Our target was a bacterial histidine kinase: MKTNVDLNQLIDCIGDAVIVADAHEKIVLWNAAASKIFGYSEEEALGNTLDLIVPERQRQRHNEGYSKSMETGVTRYGTSLLKVPAKHKDGHTLSIAFTVGMLFDANNQAYGVAAVIRDETQGFAEERALKKRLSDLES

We started from this minibinder: GKITLEEGIALFNLLMDYYYRNYDDDDDLYKFIDGFFYYYDKNADNEDVDIDDLYAAVIAIIKKYAQ

Predicted starting complex, target first:
């Protein structure tokens, strides 16, 4: 017996985005934080691919890497944190930090990827604004 | 010296943090990202990355941003 924790409530109370995509990159899980961070409702996200949140310039490399991971059962970067740009529904860039885990079926075939994503965008924007203001006051 | 893949990722993350602390998103950021991962993909069969080559490539990209 593992726990009495309601797993749906757990996923939705987490302040970072939790997303699962299947073997074809189609989103099958999208928590409340993902909606807040990326701007898409769960309804808009489910069934679409991760292209929704991958900047256009990075999509081909991302999709090729995703397909390779499904074939091999491993990610190139393992569980290491990675910091990259992502795209909001409004088209603006987000600064994200994330980790991924691969999901396997009963036949040990990779069937999806789970990601936990932290949005660092506002923190960096506020830091840049403060630095500019301090520089202006010093001149 | 040589660095592991994990150390290379940590360096990349530090450079991304530096970039975002100082600059808004622009096309030169994406060129840096593409260049970094192209370098790593070219060296993927090696367990270690030559830190001097990686450092030189990263510094050249950063100097380009500093203009």
């Amino acid at each position: 017996m593992k726990t009495n924790v309601d797993l749906n409530q757990l996923i939705d109370c987490i302040g970072d985005a939790v997303i699962v995509a299947d073997a074809h990159e189609k989103i099958v899980l999208w928590n409340a934080a993902a909606s807040k961070i990326f701007g898409y409702s769960e309804e808009e996200a489910l069934g679409n691919t991760l292209d929704l949140i991958v900047p256009e310039r990075q999509r081909q490399r991302h999709n090729e890497g995703y397909s390779k991971s499904m074939e091999t059962g491993v990610t190139r970067y393992g569980t290491s944190l990675l910091k990259v740009p992502a795209k909001h529904k409004d088209g603006h860039t987000l600064s994200i930090a994330f980790t991924v885990g691969m999901l396997f079926d009963a036949n040990n075939q990779a069937y999806g990827v789970a990601a936990v994503i932290r949005d660092e965008t506002q923190g960096f924007a506020e830091e840049r604004a403060l630095k500019k203001r301090l520089s202006d006051l010093e001149s | 010296g040589k660095i592991t893949l994990e150390e290379g990722i940590a360096l990349f993350n530090l450079l991304m943090d530096y970039y975002y602390r100082n600059y808004d998103d622009d096309d030169d950021l994406y060129k840096f990202i593409d260049g970094f991962f192209y370098y790593y993909d070219k060296n993927a069969d090696n367990e270690d990355v030559d830190i001097d080559d990686l450092y030189a490539a990263v510094i050249a990209i950063i100097k380009k941003y500093a203009q």

Every structure and outcome here came from comparing computed predictions, and nothing was measured.

The first step combined the binder swaps Y20D, R21Y, D25R and Y30V. The old residues had rested against the target: Y20 on S95 and F124, R21 on F124 and E127, D25 on T93, and Y30 on P55, R57, Q58 and P85. For this variant, predicted binding was worse, so the start remained our reference, the best design so far. No reliable bound structure emerged, perhaps because the tyrosine packing was gone.

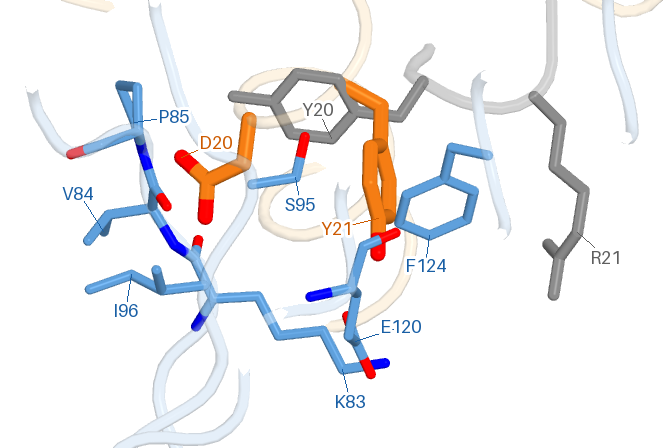
R21Y and Y20D overlaid on the earlier pose near target S95 and F124, with old side chains gray, new ones orange and target residues blue. Each close-up shows one of several predicted models, with close polar atoms joined by dashes; the text goes by what most predictions agree on, which may be fewer bonds.

Next came D17L, Y30T, Y40W and A44E. Besides changing Y30, this replaced D17, which paired with target K83, and Y40 and A44, which respectively packed against and grazed target R76. The variant's modelled binding underperformed the reference. Its placement was uncertain, and no single swap could be blamed.

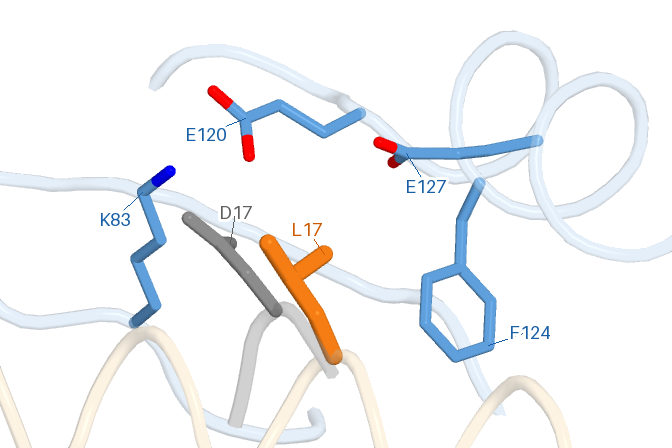
D17L beside target K83, E120 and F124.

Then we had N13V, Y23E, Y30Q and F37E. N13 had hydrogen-bonded to the target backbone, Y23's backbone to target R128, and F37 lay against target R61, Y77 and L82. Think of this set, with Y30 replaced again, as a predicted downgrade. It found no convincing pose, possibly through losing both hydrogen bonds and aromatic packing.

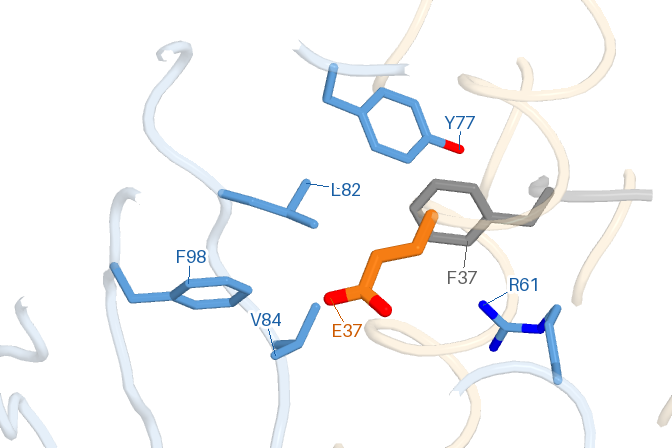
F37E overlaid on the earlier pose near target R61, Y77 and L82.

Y40F removed the hydroxyl from a residue that leaned on target R76 and made a backbone hydrogen bond there. The swap was computed to be about neutral for binding and was not kept. F40 only brushed target R76 and Y77, suggesting that the old contacts contributed little.

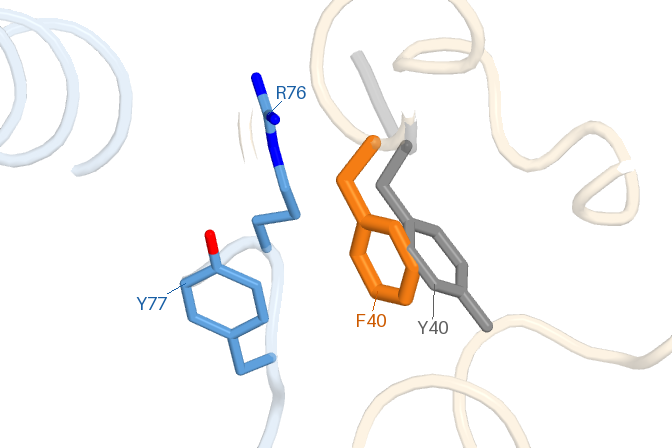
Y40F beside target R76 and Y77.

N13L replaced the first-helix amide that bonded to the backbone of target L81 and K83. Against the reference, it likely lost on predicted binding. No dependable pose remained. Leucine's side chain cannot hydrogen-bond, so it probably left polar groups on that target strand unsatisfied, as valine would have earlier.

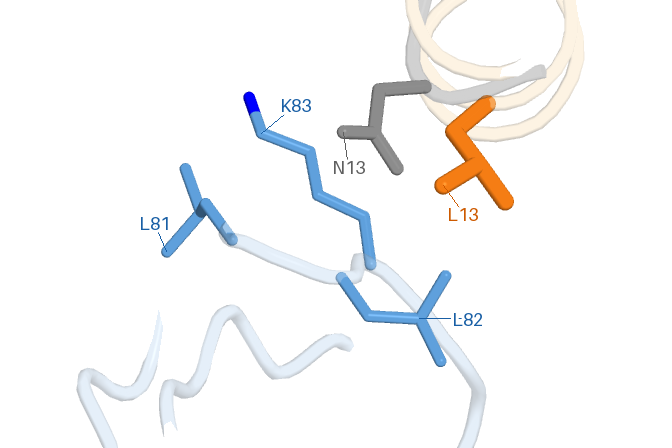
N13L overlaid on the earlier pose along target L81, L82 and K83.

In the binder's loop, D24K reversed a charge that had paired with target R128. For this variant, modelled binding was much the same, and the reference stood. The lysine hardly reached R128, so that salt bridge seemed dispensable.

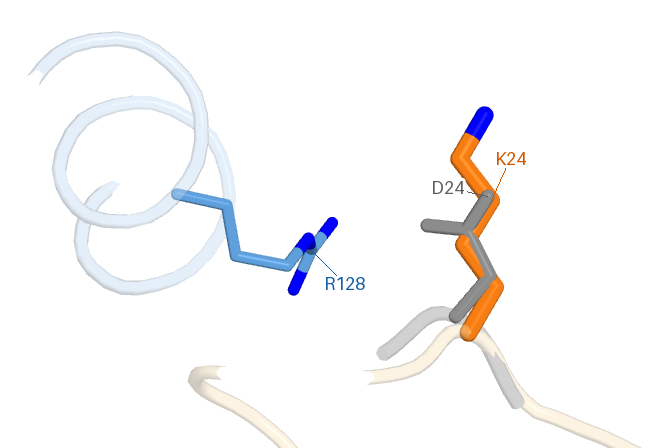
D24K beside target R128.

Next door, D25T changed a residue that touched and hydrogen-bonded to target T93. Its predicted binding outperformed the reference, and it was carried forward. Threonine kept the packing without the bond. Binder I9 shifted from target S80 to L82, binder F12 met target V84, and binder D17 left target F124, so the benefit may have come from the binder resettling.

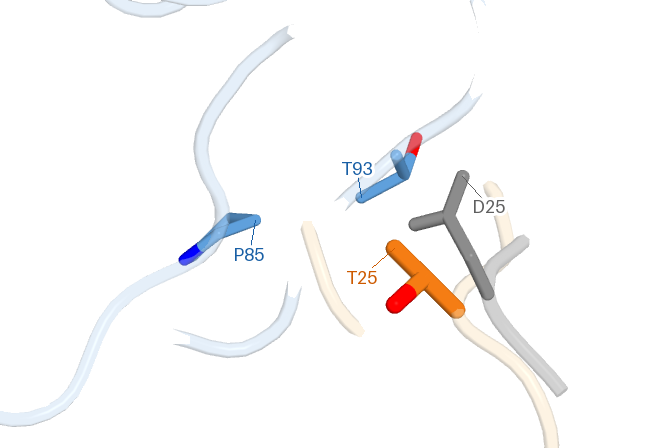
D25T near target P85 and T93.

L5D put an acid early in the first helix, where leucine had made no lasting contact. Think of it as an expected upgrade to binding; it became the reference. D5 packed against target R76 and formed a salt bridge, the likely source of the gain. Binder D26 and L29 also reached target T93 and P85, respectively, while binder D24 lost its salt bridge.

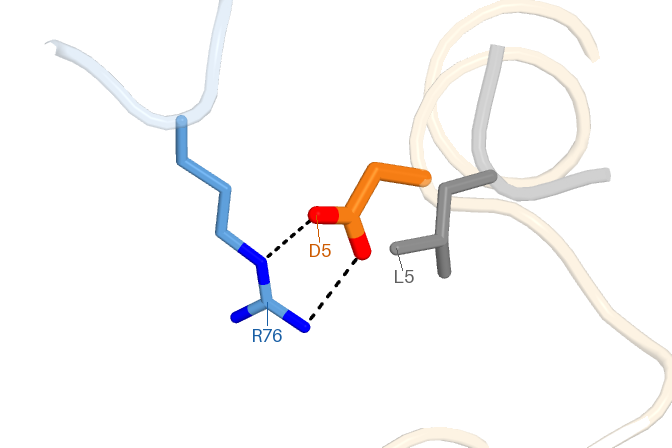
L5D beside target R76.

The next step bundled Y23E, L29I, Y30S and F37E. Y23's backbone had bonded to target R128, L29 and Y30 shared target P85, and F37 leaned on target R61. The set was strongly unfavorable for predicted binding. The binder had no clear placement, plausibly because its second helix had lost aromatic surface.

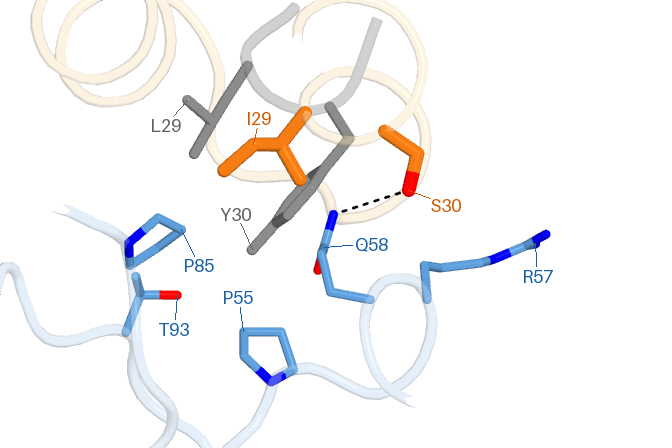
Y30S and L29I near target R57, Q58 and P85.

L29Y, on its own, enlarged the leucine resting on target P85. Against the reference, it was predicted to lose heavily. Without a trustworthy pose, we could only infer that tyrosine was too bulky or too polar for that spot.

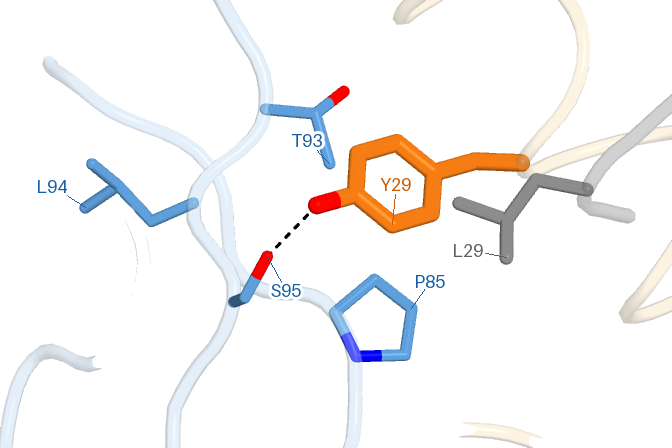
L29Y near target P85, T93 and S95.

Then came D5E, R21V, D26E and L29P. D5 and R21 had formed salt bridges with target R76 and E127, D26 bonded to target T93, and L29 covered target P85. For this variant, computed binding was far worse. Its position was unresolved. Proline may have disrupted the second helix, although any of the swaps could have contributed.

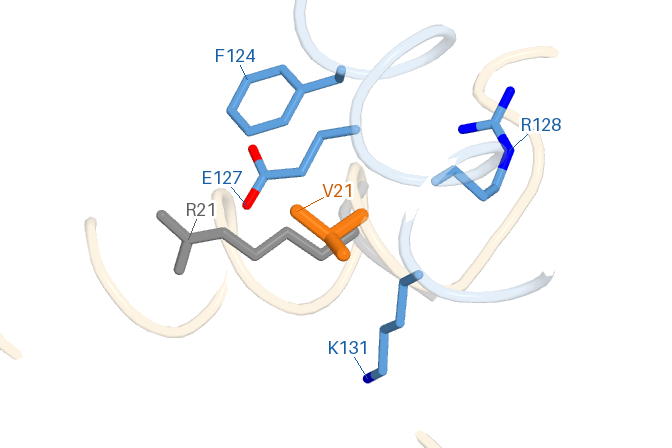
R21V near target F124, E127 and K131.

Y20I, Y30Q, I33T and F37E replaced Y20 on target S95 and F124, Y30 and I33 around target P85, and F37 on target R61. This variant's predicted binding fell far below the reference. No credible complex appeared, probably because so much hydrophobic packing went at once.

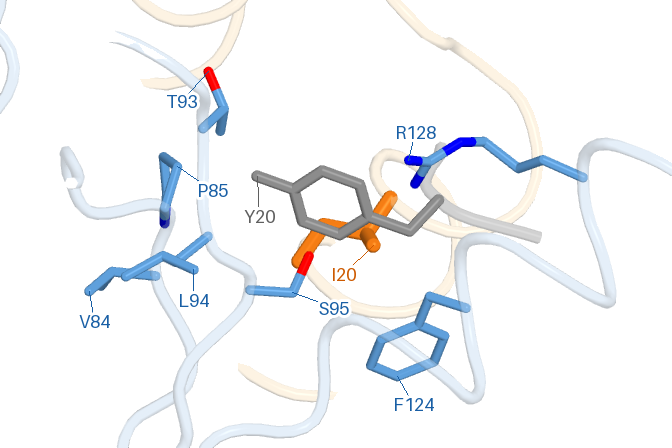
Y20I near target S95, F124 and R128.

F12K put a charge where the first helix had touched target L82. Think of it as a modelled downgrade. The binder found no assured position, and a likely reason was that lysine suited this nonpolar patch poorly.

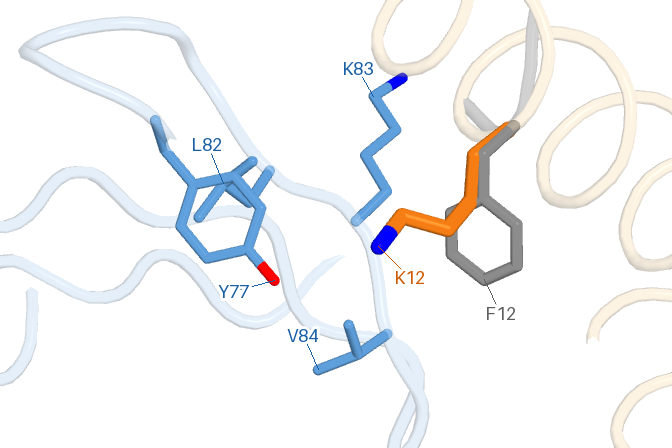
F12K near target Y77, L82 and V84.

With the reference still carrying just D25T and L5D, Y20F trimmed the hydroxyl from the ring on target S95 and F124. The swap was strongly favorable for predicted binding and was kept. F20 retained those contacts and the backbone hydrogen bond to target R128, and added target T93. Presumably the ring settled better with no hydroxyl to accommodate.

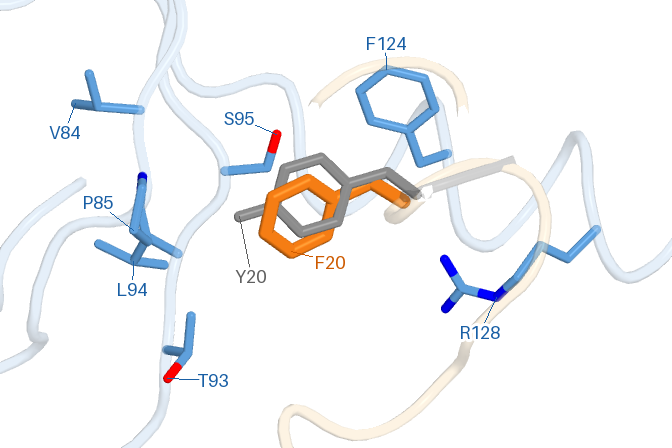
Y20F among target T93, S95, F124 and R128.

T25D, D28L, F37Y and Y38E came together. Of the old residues, only F37, on target R61, had a steady contact by then. Against the reference, the set likely won on predicted binding, and it took over. Y37 stayed on R61, and the others still made no lasting contact. Binder F20 gained target P85, but other contacts faded, leaving the improvement unexplained.

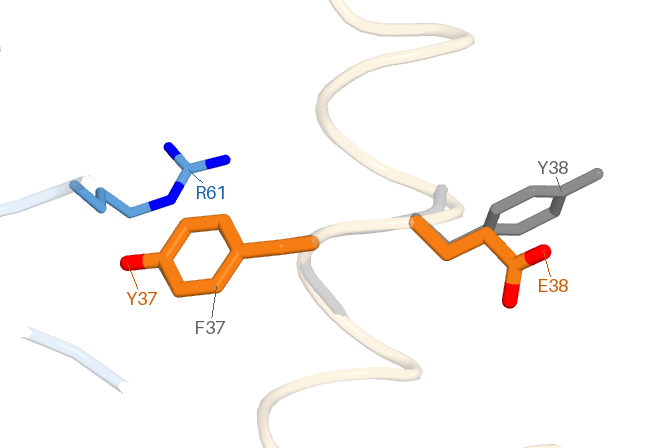
F37Y and Y38E near target R61.

Then we had I9E, F12W, F20V and D24E. I9 had lain on target Y77, S80 and L82, and F20 on target P85, T93, S95 and F124, while F12 and D24 only skimmed the surface. For this variant, expected binding was far worse. Of that packing, E9 kept only Y77 and V20 only F124. Those losses apparently outweighed W12's new hydrogen bond to the target K83 backbone and E24's salt bridge with target R128.

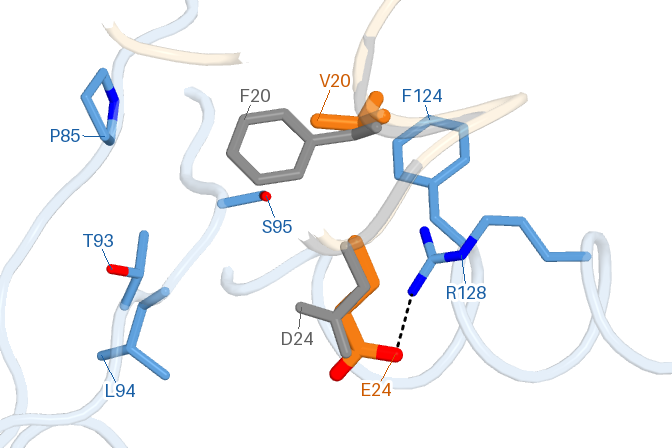
F20V and D24E near target S95, F124 and R128.

So the best design, predicted to bind far better than the start, carried L5D, Y20F, D28L, F37Y and Y38E: GKITDEEGIALFNLLMDYYFRNYDDDDLLYKFIDGFYEYYDKNADNEDVDIDDLYAAVIAIIKKYAQ

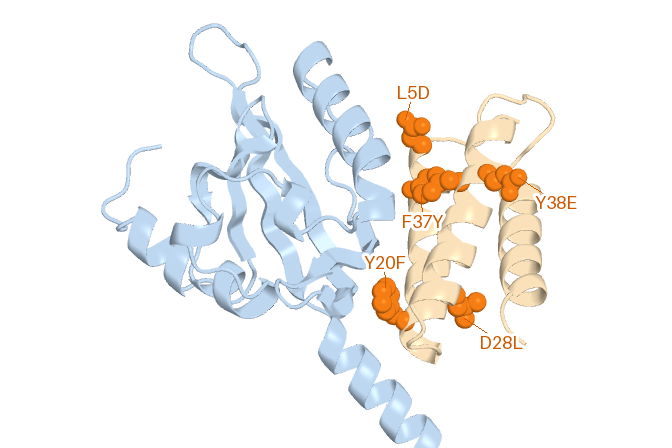
The final complex, with the target pale blue, the binder pale orange and side chains changed from the start as orange spheres.

What did this target want? The predictions favored phenylalanine at binder position 20, against target S95 and F124, and aspartate at 5, opposite target R76. They favored asparagine at 13 for the target's strand backbone, phenylalanine over lysine at 12, and leucine over tyrosine at 29, on target P85. Less certainly, since these changed only in groups, they favored aromatic rings at 30 and 37, isoleucines at 9 and 33, and binder D17 and R21 facing target K83 and E127.

Binder positions 24 and 40 tolerated their single swaps. The things to avoid, by these predictions, were shrinking the central rings, putting charges into hydrophobic contacts, and giving up the hydrogen bonds to the target strand.